Mutations in an antibody Fv against bacterial FliW

FliW is a bacterial flagellar assembly factor. The site considered here is made of loops and a few helical residues, with prolines and other nonpolar side chains lying among charged ones. All structures and binding effects described here were computed, and none was measured.

Target sequence: MRIYTRQFGELTVSEDKVIYFEEGIIGFPEYKRFVLLETDVDRPFLWLMSLDEPEFCLPLLPGDVVEGYREGISLYLKGRRDQAVYVVVTLGREPESVTVNLKGPILIDVKNGKGRQVIIDSDAFALSYPLLGDVDTDKEAR

Starting Fv: VH: QVQLVQSGAEVKKPGASVKVSCKAFGYTSTNYTIHWVRQAPGQGLEWVGWIYLKIYWTRYAQKFQGRVTMTRDTSISTAYMELSRLRSDDTAVYYCARSPRLSGPSNPSWGQGTMVTVSS VL: DIQMTQSPSSVSASVGDRVTIACQASQYIDNYLNWYQQRPGKAPQLLIYKASNLQSGVPSRFSGSGSGTDFTLTINSLQPEDFATYYCQQGYGYTYTFGGGTKLEIK

This is the structural model for those sequences.
């Protein structure tokens, strides 16, 4: 299918690249069809774009950017080793303000073209975890 | 105190590529960025790009997009900058600079510079 | 990328003078502007970050001001060691741009 987007221009999306979110994204249950996009200029970030509303587009990083994260949420994977784990990124005005959402990961079963967002019921995982670590650990203060 | 040691001077012909290395001493952490900044003889500073080593995150100045590639080998605390399709106006000293902040409010540590000469 | 226009390109001044260097961004950059000093044959040194904050160890005769698109570096009571080239640098968003530089020469 061909889709015009403001962010990416005109895209051609093969039906086998569509990822179905049966319950949508938290807060947006009506957005159920997505595509995962990669661009060289936005590396290492990936874009999860709704085909139902292409202006709805979430930046993602692989969950392994946070050491031990996949293991820390293993109960929510329910033994399914074929799921890719992503965290939703909040881009700030500057790189040091970039955060990742450890409480609401995106799980994608690439083989079956299915995705889901889960809520981690634990205060051990922050909604706004700094990607570059806490600026207070910056060595300039020493 | 972090020390950055860069690879030696290079002489290249137009159309070739150059790869400059920048090795960090005094740290084992990968939670920092390496910036590449060049300065042609008698000219001002020109930012080429940065790499955040922990997750291989790069950004390049628009004029270098498509010609520059920044990589790293975290096992030896080394960042690399490769510039392809060299032209005579790429002749410059290339500096690496380390900062724990991408936006640069910390005092960066600078490498000694690497002279790259592109001549026919 | 955001263009940075720096003026003047050079200035001659005497010890004790007050010197002002201007930097203008091609678009809004809030206060994401740094000032660097580069002495001949040396790597640049950070003077001012986020438009107005002195880097540790920088003498108080240096000051920065401005926001949005127009920025100023001021040196009060110029000293002999201040003979250098000064660069502004924007860090708005995820890319950097240096100004063209201002060479400060002693009369």

Numbering is sequential along each chain, rather than by an antibody scheme. Binder residues are marked VH or VL, and unmarked residues belong to FliW. Each candidate was made from the running best, initially the starting Fv, and compared with it.

The first candidate, VH P105K/VL Y94V, was predicted to be harmful. VL Y94, in CDR-L3, had hydrogen-bonded to the G92 backbone and rested against E94, P95 and V98, whereas VH P105, in CDR-H3, had no consistent contact. The mutant could not be placed reliably on FliW. Valine lacks both ring and hydroxyl, although removing the proline may also have loosened CDR-H3.

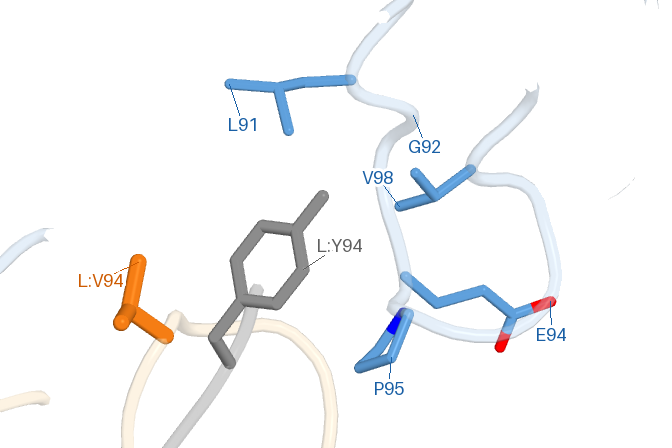
VL Y94V is overlaid on the earlier pose near G92, E94, P95 and V98, with the old side chain gray, the new one orange and FliW residues blue. In every panel, a dashed line is a polar contact in that particular model; only those that persist from model to model count as bonds in the text.

With VL Y94E alone, computed binding went down. No dependable complex emerged, but glutamate would put a negative charge near FliW's own E94 and offer little surface to P95 and V98, a plausible double penalty.

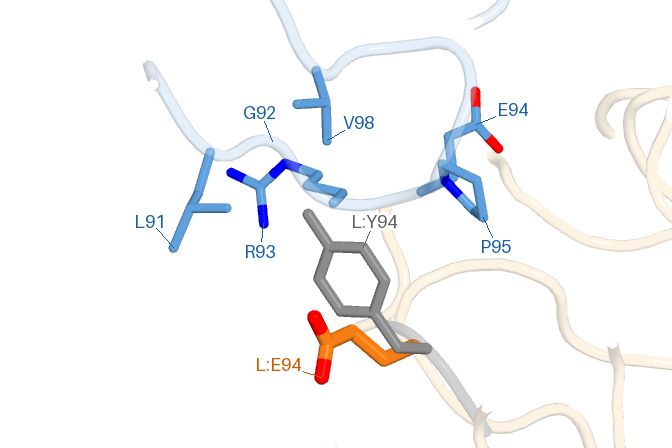
VL Y94E is shown with FliW G92, R93, E94, P95 and V98.

VH W57V/S106D was expected to reduce affinity. The CDR-H2 tryptophan had spanned a nonpolar patch of P44, F45, P95, V98 and L131, while the CDR-H3 serine had no steady partner. The new arrangement was uncertain. Valine was probably too small for the patch, though the added charge could also have mattered.

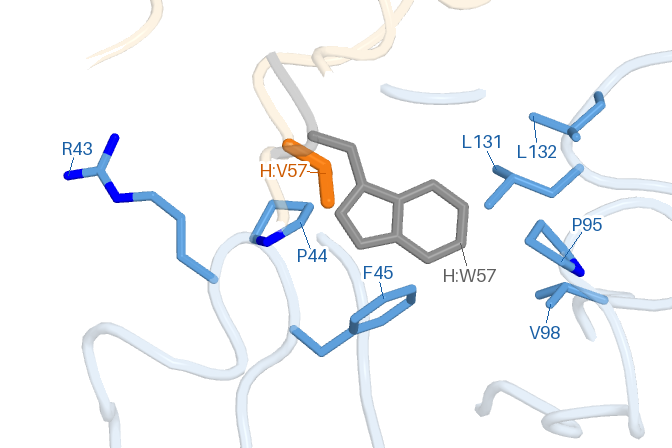
VH W57V is overlaid on the earlier pose beside P44, F45, P95, V98 and L131.

VH Y27Q/W57Y was predicted to be damaging. It removed a CDR-H1 ring that had lain against K139 and exchanged the tryptophan's indole for a smaller, more polar ring. Without a trustworthy model of the complex, neither change could be singled out.

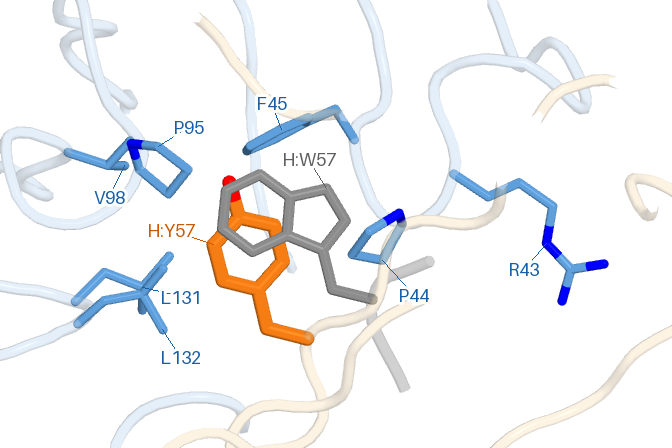
VH W57Y appears among P44, F45, P95, V98 and L131.

Computed binding fell with VH W57L/S106A, and the binding mode was unresolved. Leucine kept position 57 hydrophobic, and alanine replaced a serine with no lasting contact, which suggested that the patch around P44 and F45 needed breadth as well as nonpolar character.

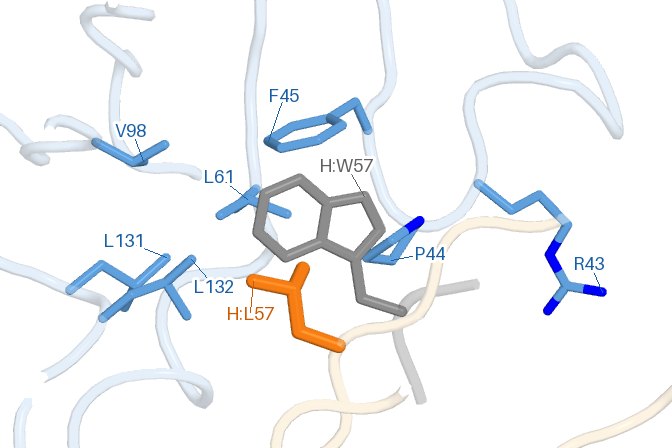
VH W57L is drawn with P44, F45, L61, V98 and L131.

VH Y27A/W50Y was expected to lower affinity. The original rings had touched K139 and P95, respectively, and both mutations shrank the side chain. Lost packing was a reasonable explanation, but the mutant's placement was too uncertain to confirm it.

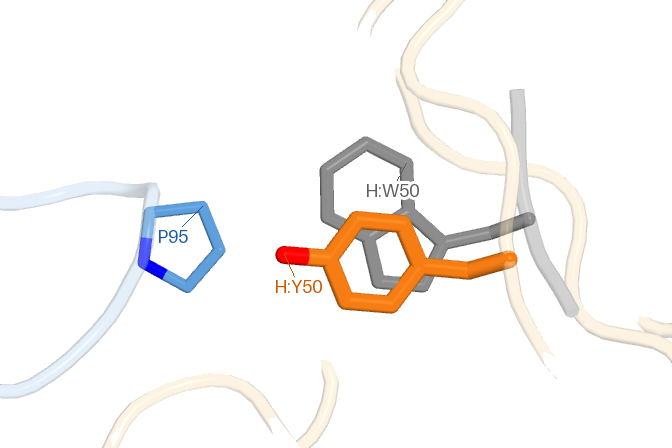
VH W50Y is shown beside P95.

For VH S106L/VL Y94L, the predicted effect was harmful. The new contacts could not be assigned. Leucine at VL 94 could supply neither the hydrogen bond to G92 nor a flat face for P95, which may have mattered more than replacing the uninvolved serine.

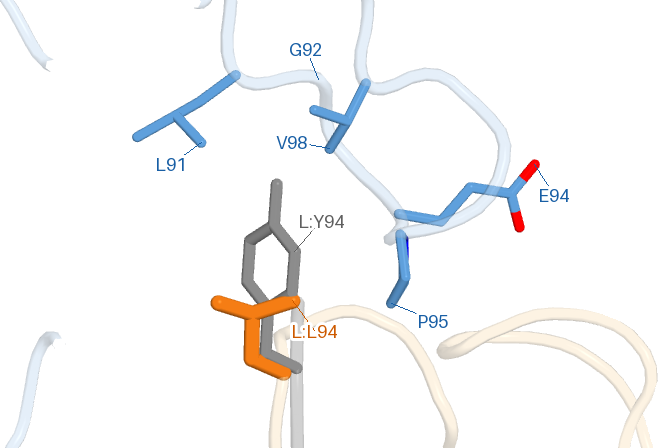
VL Y94L is overlaid on the earlier pose near G92, E94, P95 and V98.

VH N31F/W57K sent computed binding down. VH N31, in CDR-H1, had hydrogen-bonded to the L132 backbone, which a phenylalanine side chain cannot do, and lysine would bring charge into the tryptophan's nonpolar patch. Either could explain the lack of a well-defined complex. The starting Fv remained the running best.

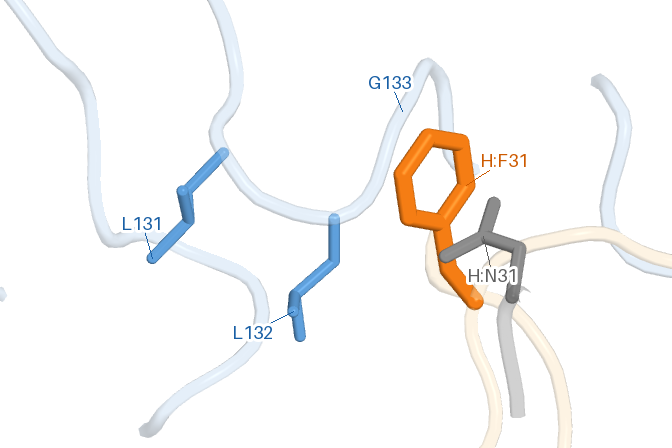
VH N31F is overlaid on the earlier pose alongside L131, L132 and G133.

VL Y92D/Y94F was expected to enhance affinity greatly. VL Y92 had leaned on R93 and hydrogen-bonded to it, and the aspartate formed a salt bridge instead. Phenylalanine at VL 94 gave up the bond to G92 but kept a ring against E94 and P95, also meeting L91 and R93. Charge pairing with the arginine was an attractive explanation, although the mutations were not tested separately. Both were carried forward.

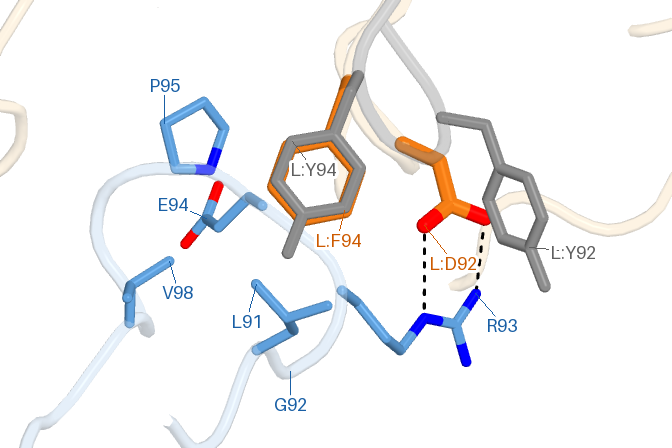
VL Y92D/Y94F is shown with L91, G92, R93, E94 and P95.

On that background, VH I55L/VL F94N was predicted to be damaging. Leucine in CDR-H2 kept the isoleucine's contacts with P44, L61 and V65, but asparagine only grazed R93, where the ring had packed broadly. The Fv shifted, gaining some contacts while VL Y32 left R93 and E94 and VH Y52 lost a bond to the L131 backbone. The missing ring seemed the likelier cause.

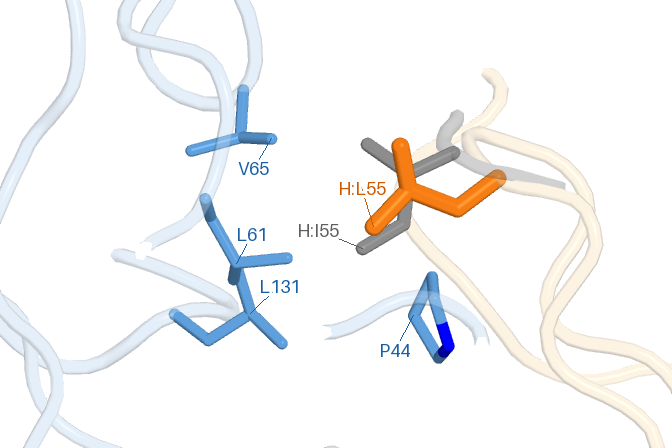
VH I55L is drawn with P44, L61, V65 and L131.

Computed binding dropped sharply with VH W57F. Phenylalanine still met P44 and F45 and picked up L132, but no longer reached P95 or V98, and VH I55 lost contact with P44. This single mutation suggested that aromaticity was insufficient, and that the larger indole was needed to bridge the patch.

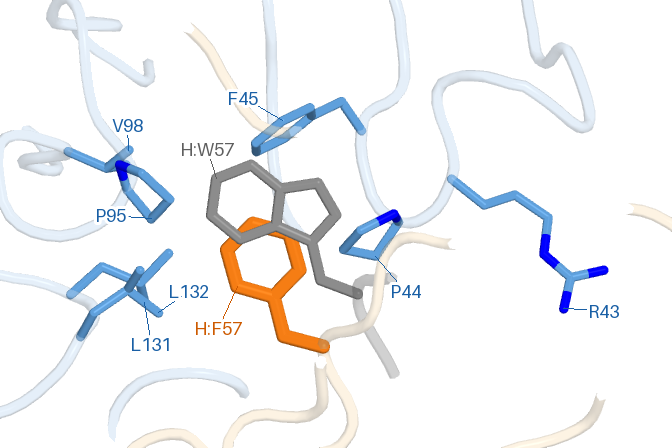
VH W57F appears among P44, F45, P95, V98 and L132.

VH N31D/VL F94V was predicted to be very harmful. The asparagine had touched L132 and bonded to the G133 backbone, and the phenylalanine had covered the stretch around R93 and P95. No reliable structure resulted. Losing the ring fitted the earlier pattern, though a charge beside L132 may have added to the cost.

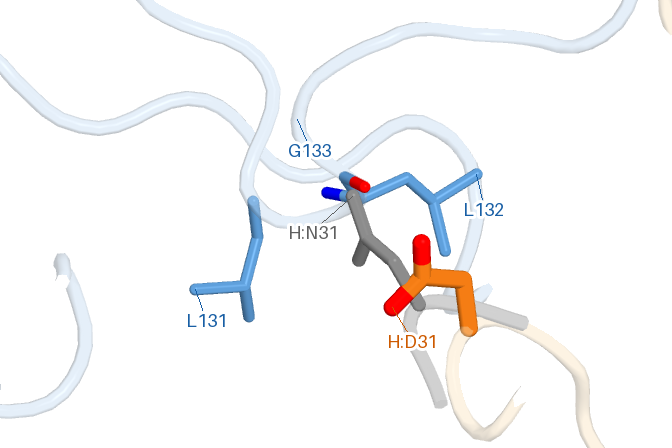
VH N31D is shown beside L131, L132 and G133.

VH R98D/S106L was expected to reduce affinity. VH position 98 merely traded a glancing contact with T137 for one with R142. VH S106, however, hydrogen-bonded to the T137 backbone in the running best, and leucine found no stable partner. The Fv moved, and the salt bridge from VL K50 to E94 disappeared. Either the charge reversal or the lost hydroxyl could have disturbed CDR-H3.

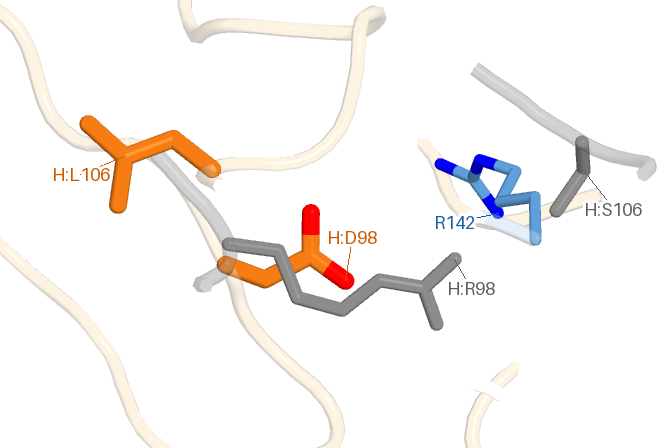
VH R98D/S106L is shown with R142, the old binder being overlaid on the new pose.

VH T33A/VL F94Y was predicted to be advantageous and became the running best. The threonine had only brushed L132, and alanine made no regular contact. The restored tyrosine regained its bond to the G92 backbone while lying against E94 and P95. That bond may have helped offset the loss of the VL K50 salt bridge, but the alanine's share was unknown. Evidently phenylalanine was not essential once VL D92 was present.

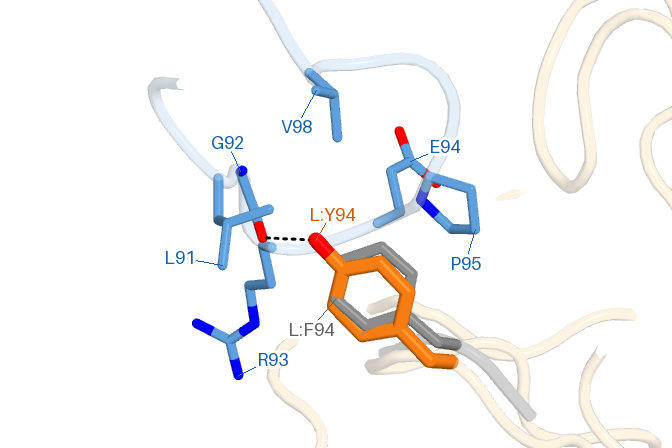
VL F94Y is drawn with L91, G92, R93, E94 and P95.

With VH L102S, computed binding went up, and the mutation was kept. The CDR-H3 leucine had packed against P95 and E96, whereas serine had no persistent contact, so the local contacts did not explain the gain. Elsewhere, VH N31 gained a main-chain hydrogen bond with G133, and VH K54 met L131. Perhaps the smaller residue let the neighbouring loops settle closer.

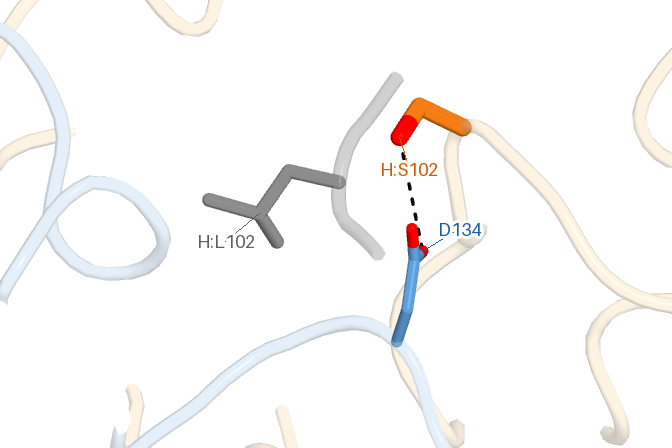
VH L102S is shown with D134, the old binder being overlaid on the new pose.

VH W57L, this time on its own, was expected to reduce affinity severely. The tryptophan had stretched across P44, F45, P95, V98 and L132, and with leucine the Fv had no well-determined position. As with the other replacements there, a smaller side chain probably could not cover so wide a surface. Tryptophan stayed.

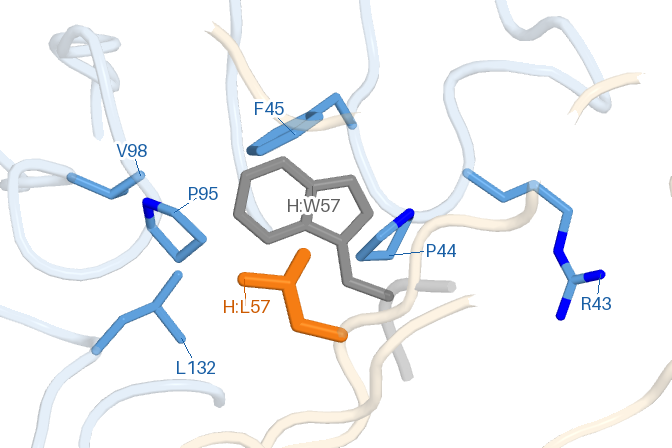
VH W57L appears with P44, F45, P95, V98 and L132.

VH N31S/R59W was predicted to be helpful and was adopted. Serine retained the main-chain bond with G133 and added packing against L132. The arginine in CDR-H2 had scarcely reached V41, and tryptophan there had no settled partner. VH Y32 now met G133, VH W57 reached L91, and VH K54 exchanged its packing on L131 for a bond to that residue's backbone, while VL Y32 and VL G93 lost their contacts with R93. The gain may have reflected better seating of VH, though it could not be assigned to either mutation.

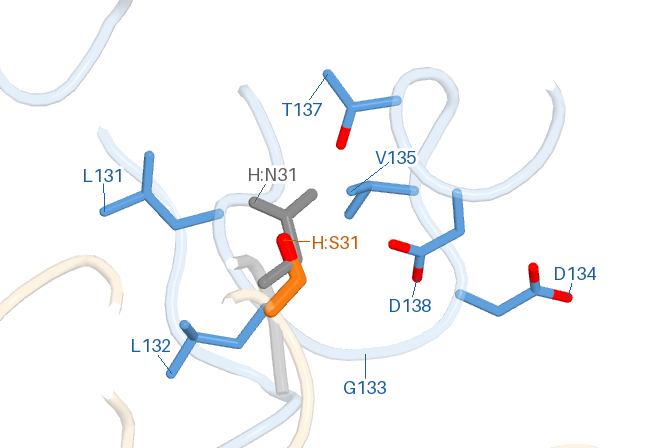
VH N31S is drawn alongside L131, L132, G133 and D134.

That candidate was the best overall. It differed from the starting Fv by VH N31S/T33A/R59W/L102S and VL Y92D, with VL 94 back at tyrosine. Its interface was modelled with confidence, and its computed binding was far better than at the start.

Final Fv: VH: QVQLVQSGAEVKKPGASVKVSCKAFGYTSTSYAIHWVRQAPGQGLEWVGWIYLKIYWTWYAQKFQGRVTMTRDTSISTAYMELSRLRSDDTAVYYCARSPRSSGPSNPSWGQGTMVTVSS VL: DIQMTQSPSSVSASVGDRVTIACQASQYIDNYLNWYQQRPGKAPQLLIYKASNLQSGVPSRFSGSGSGTDFTLTINSLQPEDFATYYCQQGDGYTYTFGGGTKLEIK

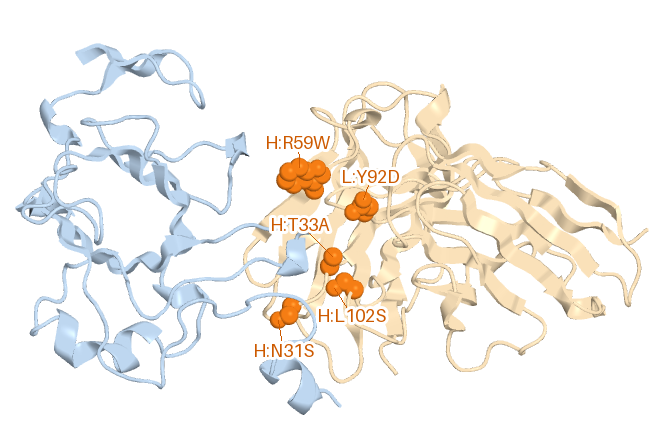
The whole final complex is shown with FliW pale blue, the Fv pale orange and the side chains that differ from the start as orange spheres.

Taken together, the predictions favored aromatic side chains gathered around FliW P95. The clearest preference was for tryptophan at VH 57, which in the final model joined P44 and F45 to L91, P95, V98 and L132. VH W50 and VH Y52 also lay against P95, with the aliphatic VH I55 covering P44, V65 and L132. At VL 94 the predictions favored a ring, either phenylalanine or a tyrosine that could also bond to the G92 backbone.

Around that core, they favored complementary charges and backbone hydrogen bonds. Aspartate at VL 92 paired with R93, and VH R101, which was never varied, paired with D134, while VH S31 and VH K54 held the main chain at G133 and L131. A small, neutral polar residue suited VH 31, and serine did better than leucine at VH 102. The separate worth of VH A33 and VH W59 remained unknown.

The predictions argued against any smaller residue at VH 57, even another aromatic, and against aliphatic, amide or acidic side chains at VL 94. More tentatively, because these mutations came only in pairs, they disfavored bulk or negative charge at VH 31, shrinking VH Y27 or VH W50, and altering VH R98, VH P105 or VH S106.